# A helical minibinder against a RelE/ParE family toxin

The target was a bacterial RelE/ParE family toxin from a type II toxin-antitoxin system: MGASQGESVQETVTLPVDWIPEASEVLLEARAWYDNIRPGLGERLALAVEATVEIIADHPMQFLVVYRSRRRAGVRRFPYGIFFEVQVHRIVVIACFHGRRNPRRWQTR

The starting design was a minibinder of 63 residues: QPSEADVNRVLRKISRTMRELFRGPDPPSTEANLDRISEAFERFLDGEISLDAMLAFLPSMLQ

Modelled complex:
């Protein structure tokens, strides 16, 4: 058990996440739109996006590549996806898309 | 396959279009139009829709 030894304990390296302005502006407008449907729903979207971004920061490579070095992560409970790129020292969120949760086209290559 | 510059240009236009859809006068149809944009973008990434066609498609969502 010693940790199987060895775990010289990989340092938990979490990459910083940056958003391009256009992507964060879409999220802002989406949040307002959901609040207009039901108070508090926009906050639930924002929290779900935050949770997804935390997973991206911790495990970016588990998400399928959709274009070159760019990947997409689905937001739980909302029909949104986060389009992002993994760079050497950071993760860049490029877009926040509304779309169905089943992007079949990425799976047939 | 589109170039990275073209993809980035389309993404910025998509973001603007989505923001305008969120502010549009017909919220119940908004999700359907947002889904159509996402589907068109996937076709664009696959090379099925040219850059010019994609850039023309997006304003048509705001009719």

The site spanned a target helix bearing Val26, Glu29, Ala30 and Trp33, strands exposing Phe83, Ile94 and Phe97, and loops around Tyr67 and Arg100. The binder's first helix ran from target Tyr67 across the strands to Trp33, and its second ran back past target His98.

Structures and effects on binding were all computed by a predictive model, so they are presumably reasonable guesses rather than measurements. Each candidate was made from, and compared with, the best design so far, called the parent.

## The two ends of the nonpolar face

The first edit was F22Q. Binder Phe22, late in the first helix, lay against target Glu29, Ala30, Trp33 and Tyr80. Computed binding went down sharply, and the candidate could not be placed on the target with confidence. A polar amide was probably a poor substitute for the ring on this largely nonpolar patch.

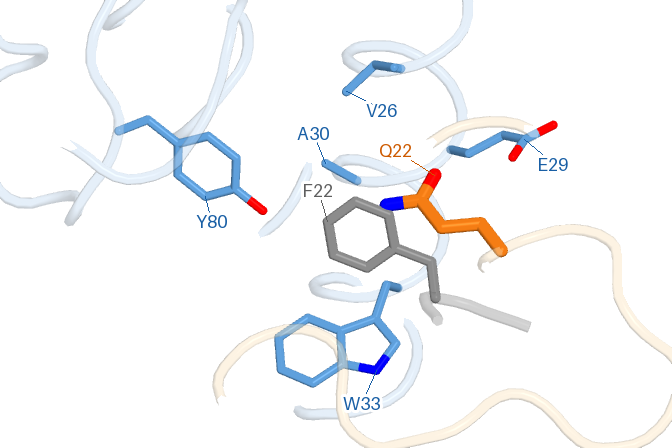
F22Q beside target Val26, Glu29, Ala30, Trp33 and Tyr80, with the old side chain gray, the new one orange and target residues blue. Only one of the repeated predictions is pictured each time, with dashes for its possible hydrogen bonds; the text goes by what most predictions agree on, which may be fewer bonds.

At the other end, L45W enlarged a second-helix leucine that touched target Tyr67 and Trp106. This candidate was predicted to bind far worse. The tryptophan lay against target Arg70, Phe83 and Ile94 instead. Binder Glu4 lost its backbone hydrogen bond to target Tyr67 and its salt bridge to Arg68, and binder Val7 came off the tyrosine, suggesting that the bulky indole had displaced its neighbors.

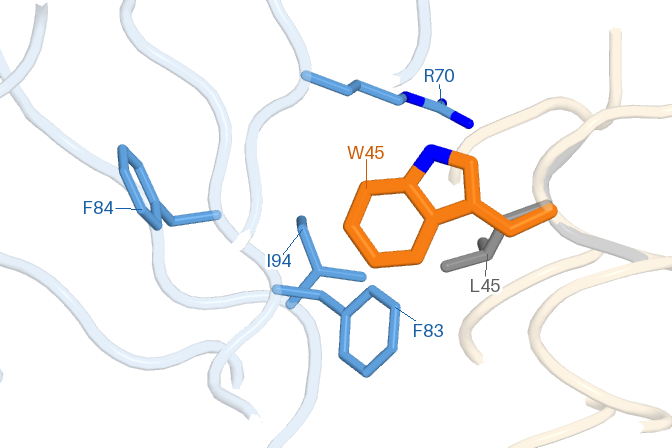
L45W near target Arg70, Phe83 and Ile94, with the parent laid onto the candidate's pose.

## The central strands and their flanks

M18I, E20K and D35E came together. Binder Met18 had rested on target Val26, Phe97 and His98, binder Glu20 had no lasting contact, and binder Asp35 made a hydrogen bond to target His98 and a salt bridge to Arg100. The combination was a better predicted binder and became the parent. Ile18 kept target Val26 and Phe97, Lys20 stayed free, and Glu35 leaned on target His98. Elsewhere, binder Arg19 gained a salt bridge to target Glu29, while some packing was lost, including that of binder Phe22 on target Tyr80. No single edit could be credited.

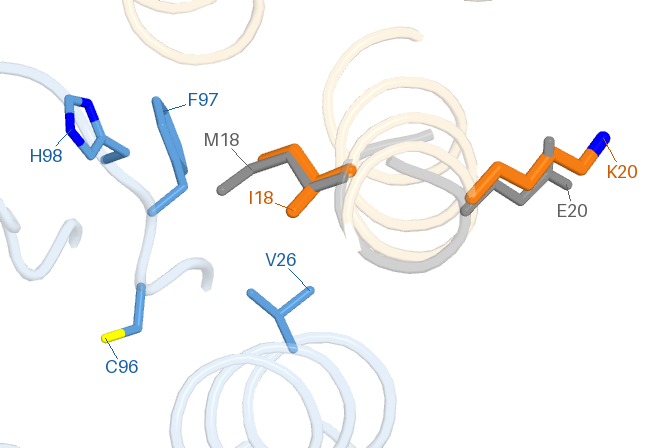
M18I and E20K, with target Val26, Cys96, Phe97 and His98.

F22V shortened the binder side chain that still covered target Glu29, Ala30 and Trp33. By the score it was far inferior. Valine reached only Trp33, and binder Ile18 lost target Val26. Being nonpolar was apparently not enough without the length to span the patch.

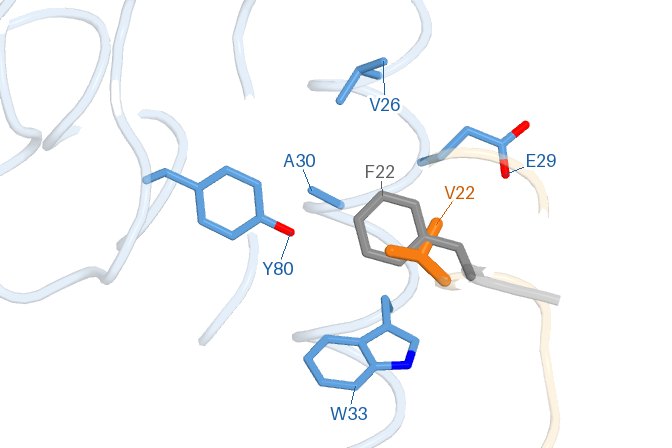
F22V beside target Glu29, Ala30 and Trp33.

The next candidate combined Q1M, F41N and L45D. Binder Gln1 and Leu45 had touched target Tyr67, while binder Phe41 sat on target Phe83 and Phe97. Computed binding fell steeply, and no reliable pose emerged. Putting an amide and a charge against aromatic surface was the likely cause, though this candidate did not separate the edits.

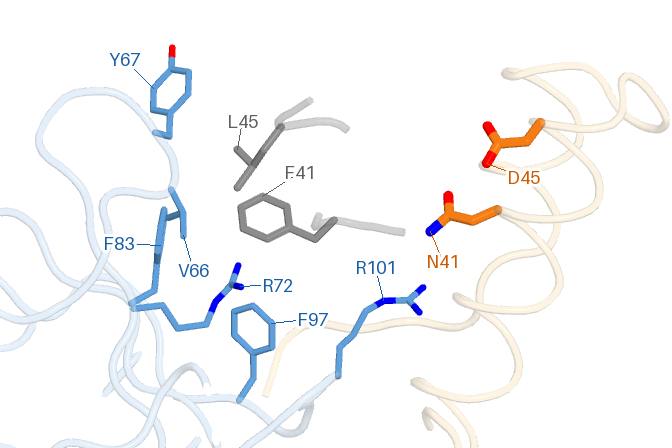
F41N and L45D laid onto the parent's pose, near target Val66, Tyr67, Phe83 and Phe97.

L34H replaced a second-helix leucine that rested on target His98. The result was a much poorer predicted binder. The new histidine still met His98, but contacts shifted far away, with binder Ser3 and Glu4 losing their backbone hydrogen bonds to target Tyr67. A polar ring may have fitted badly where leucine had been, altering how the whole binder sat.

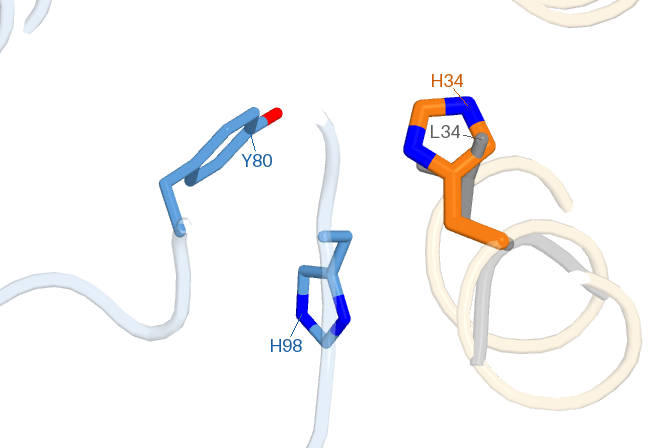
L34H with target Tyr80 and His98.

## Along the target helix

F22L put an aliphatic side chain in place of the binder's ring over target Glu29, Ala30 and Trp33. Computed binding went up, and the edit was carried forward. Leucine kept all those contacts. Binder Ser15 and Arg23 gained packing against target Glu22 and Glu29 respectively, although binder Arg19 lost its salt bridge to Glu29. Leucine presumably offered the reach that valine lacked and the nonpolar surface that glutamine lacked, while fitting more easily than phenylalanine.

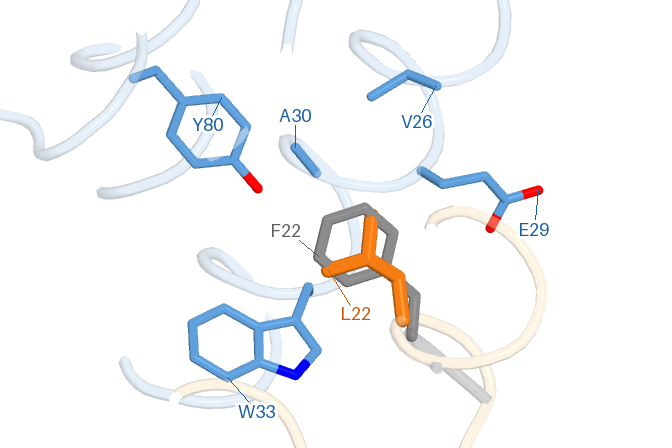
F22L beside target Glu29, Ala30 and Trp33.

One turn back along the binder helix, I18A trimmed the isoleucine lying on target Val26 and Phe97. Predicted binding was about the same, and the parent stayed. Alanine retained Val26 but no longer reached Phe97, so that particular contact seemed to contribute little.

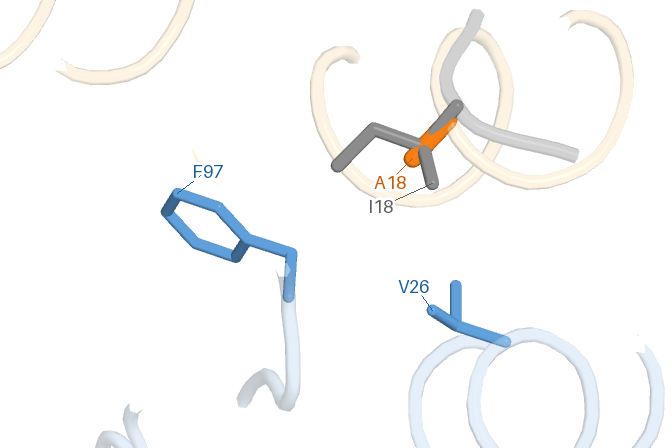
I18A with target Val26 and Phe97.

## The charged rim

E4K reversed a charge at the start of the first helix. Binder Glu4 had a backbone hydrogen bond to target Tyr67 and salt bridges to Arg68 and Arg70, though it also lay near target Glu85. The candidate was predicted to bind worse. Lysine lay along Arg68 with its charge close to Arg70, and the hydrogen bond was gone. Attraction to the arginines had probably given way to repulsion.

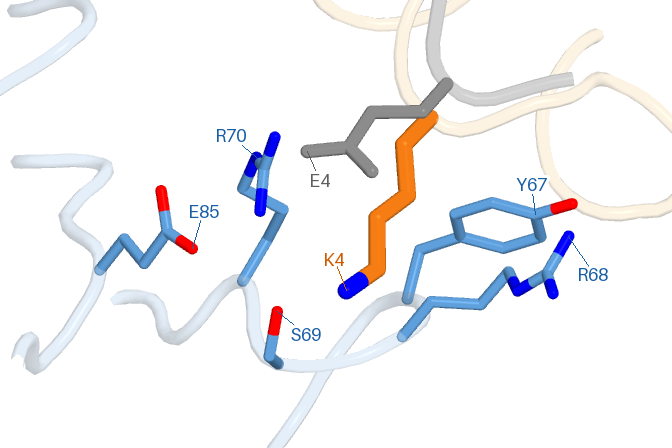
E4K among target Tyr67, Arg68, Arg70 and Glu85.

E4M exchanged the same salt-bridging glutamate for a neutral side chain. It too was inferior by the score. Methionine made contact with target Tyr67, Arg68 and Arg70, but the salt bridges and the backbone hydrogen bond were lost. Packing, even with relief from the like charge of target Glu85, apparently could not replace them.

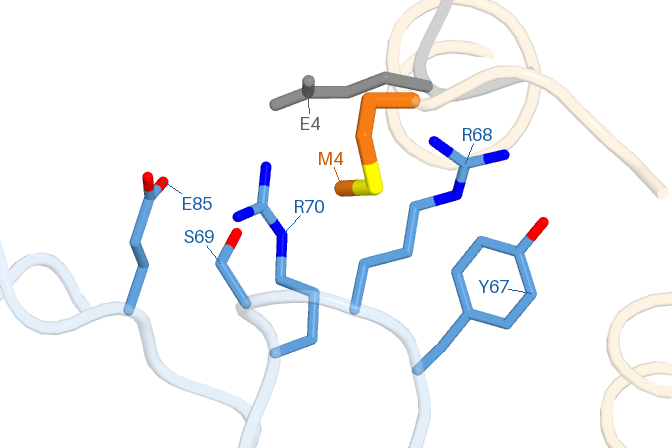
E4M among target Tyr67, Arg68, Arg70 and Glu85.

On the second helix, E42Q neutralized a glutamate that only grazed target Arg100 and Arg101. Computed binding went down. Glutamine just brushed target Asn102, and binder Glu4 lost its hydrogen bond to target Tyr67 and its salt bridge to Arg68. The local contacts explained little, although an acid can attract a basic loop without forming a steady salt bridge.

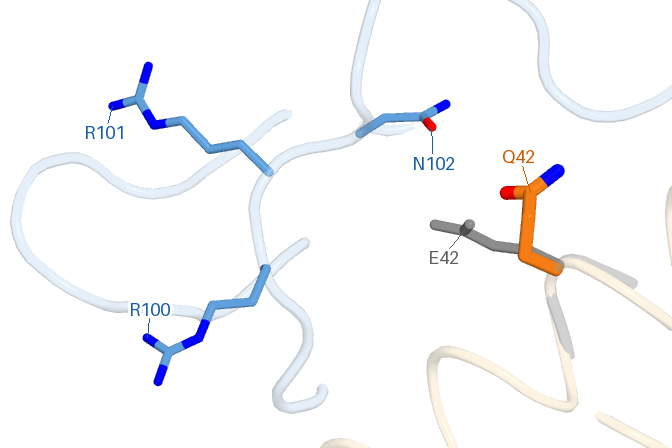
E42Q near target Arg100, Arg101 and Asn102.

## Around target Phe97 and Trp33

I18L moved the branch point of the binder side chain on target Val26 and Phe97. This gave a poorer predicted binder. Leucine touched the same residues, and binder Arg16 even gained a salt bridge to target Glu22, so the contacts did not account for the loss. Since alanine had been tolerated, an awkward shape seemed likelier than a shortage of packing.

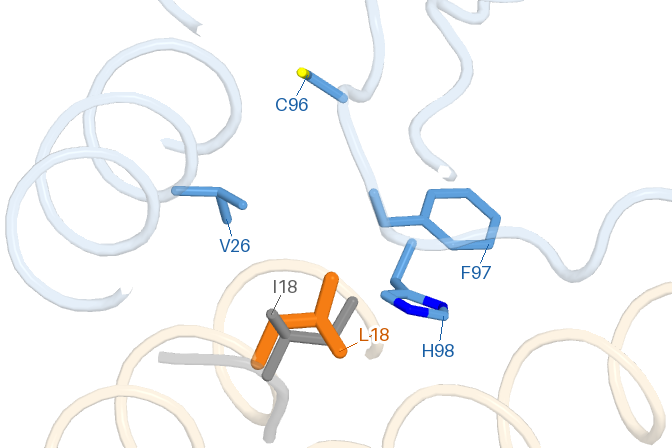
I18L with target Val26, Cys96, Phe97 and His98.

E4Y, I14W and L22M were then tried at once. In the parent, Glu4 paired with target Arg68 and Arg70, Ile14 touched target Phe97, and Leu22 covered target Glu29, Ala30 and Trp33. The candidate was predicted to bind much worse. Tyr4 traded the salt bridges for packing and a hydrogen bond to target Ser69, while Trp14 and Met22 kept their predecessors' partners. Binder Ile18 and Phe41 both lost target Phe97. Crowding by tryptophan may have compounded the missing charge, but the blame could not be apportioned.

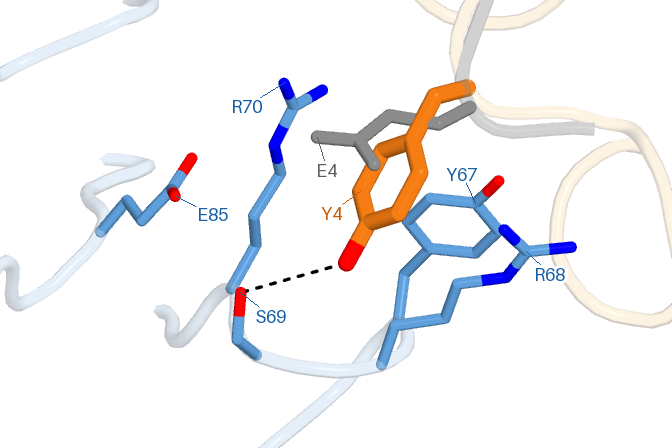
E4Y among target Tyr67, Arg68, Ser69 and Arg70.

P27Y replaced the proline that began the second helix and touched target Trp33. Computed binding was essentially unchanged, and the edit was not kept. Tyrosine found no stable partner on the target, which suggested that the proline's contact was dispensable.

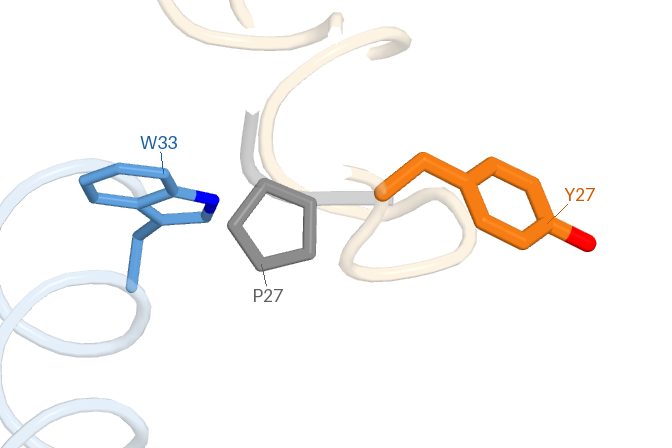
P27Y with target Trp33.

L22Y returned a ring, now bearing a hydroxyl, to where binder Leu22 met target Glu29, Ala30 and Trp33. The candidate was inferior by the score. Tyrosine kept those contacts and added a hydrogen bond to target Tyr80. That bond presumably did not repay the cost of accommodating a larger ring and taking its hydroxyl out of water.

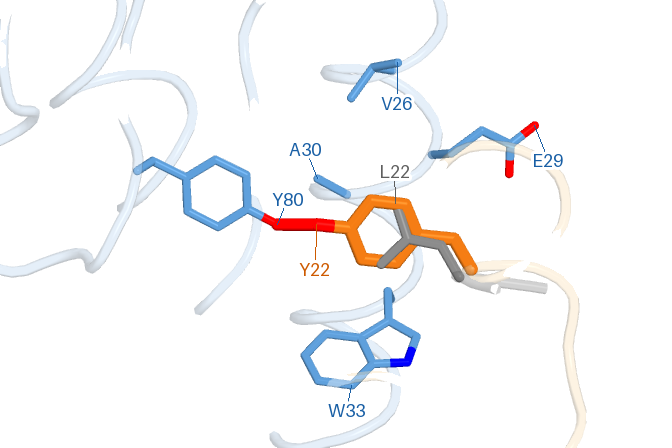
L22Y beside target Glu29, Ala30, Trp33 and Tyr80.

I14L swapped isomers at a first-helix position resting on target Phe97. It was predicted to bind better and became the parent. Leucine still touched Phe97, and nothing new appeared; binder Ser15 and Glu35 actually lost their packing on target Glu22 and His98 respectively. The contacts did not explain the gain, which may have reflected a better local fit or leucine's greater preference for a helix.

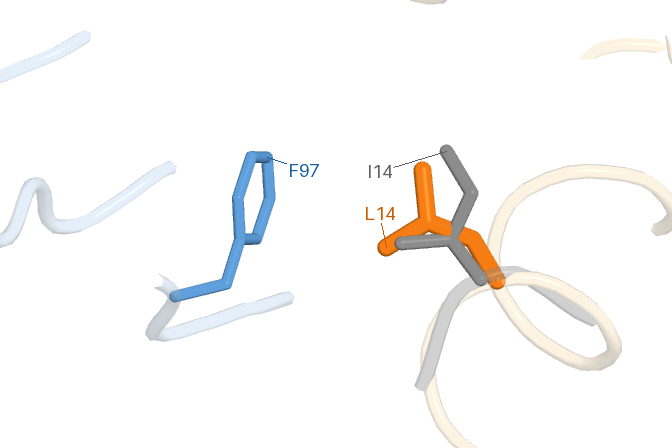
I14L with target Phe97.

## The margins of the interface

I37V removed a methyl group from a second-helix residue with no persistent target contact. By the score it was about level with the parent, which was retained. Valine also stayed off the target, while binder Glu35 regained target His98 and binder Leu45 lost target Val66. So modest a change away from the interface was probably easy to absorb.

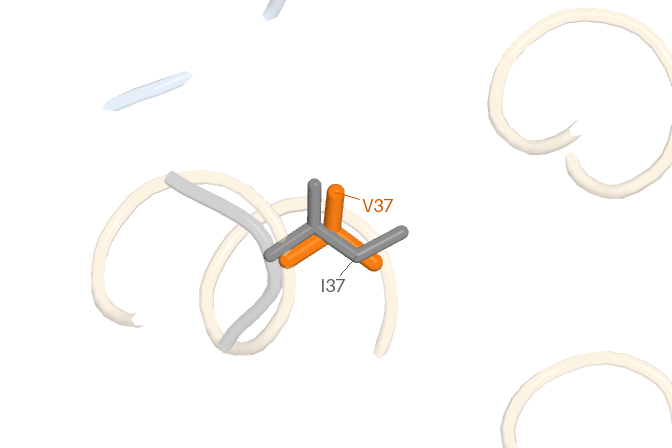
I37V, with no target residue near enough to be drawn.

Q1M, this time alone, changed the binder's terminal glutamine, which lay against target Tyr67. Computed binding held roughly steady, and the parent stayed. Methionine made no lasting contact, so the glutamine's packing seemed unimportant. This also pointed to F41N, L45D or both as the source of the earlier collapse.

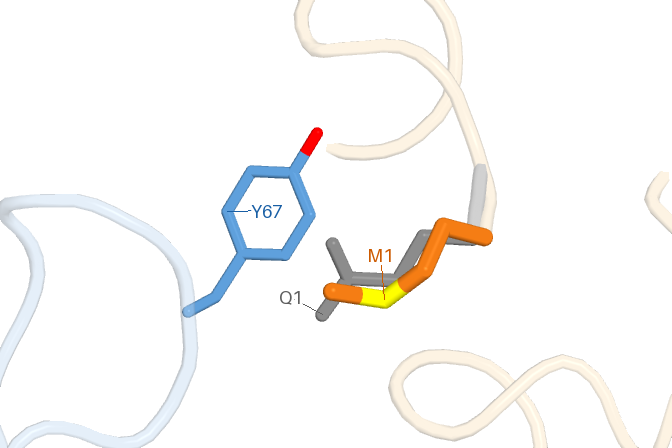
Q1M with target Tyr67.

## The interface as a whole

The best design carried I14L, M18I, E20K, F22L and D35E. It had a confidently modelled interface and was predicted to bind far better than the start.

Its sequence was: QPSEADVNRVLRKLSRTIRKLLRGPDPPSTEANLERISEAFERFLDGEISLDAMLAFLPSMLQ

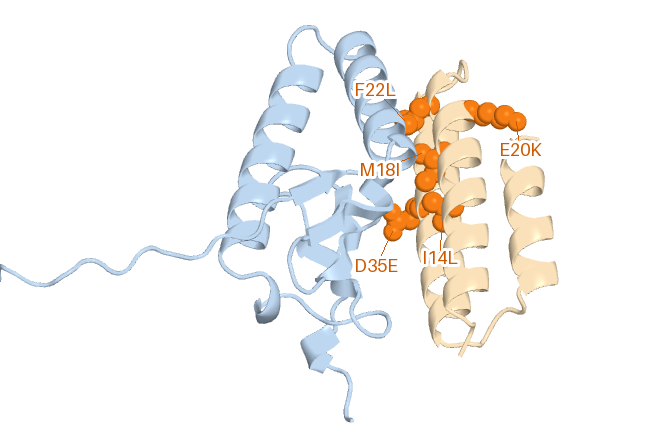
The final complex, with the target pale blue, the binder pale orange and the side chains that differ from the start as orange spheres.

The predictions favored a nonpolar face built from well-fitted side chains. Binder position 22, over target Glu29, Ala30 and Trp33, did best with leucine; aromatic rings were poorer, and valine or glutamine far poorer. Against target Phe97, leucine was preferred to isoleucine at binder position 14, yet at 18 isoleucine or even alanine was preferred to leucine. On the second helix, the predictions favored keeping Leu34 against target His98, Leu45 beside target Tyr67 and, on evidence from a combined edit only, Phe41 over target Phe83 and Phe97.

At the rim they favored acids: binder Glu4 near target Arg68 and Arg70, and binder Glu42 by the loop carrying target Arg100 and Asn102. Binder positions 1, 27 and 37 tolerated the changes tried. For predicted binding, the things to avoid were polar groups on the nonpolar face, tryptophan at position 45 and possibly 14, and the loss of either of those acids, even in exchange for new contacts.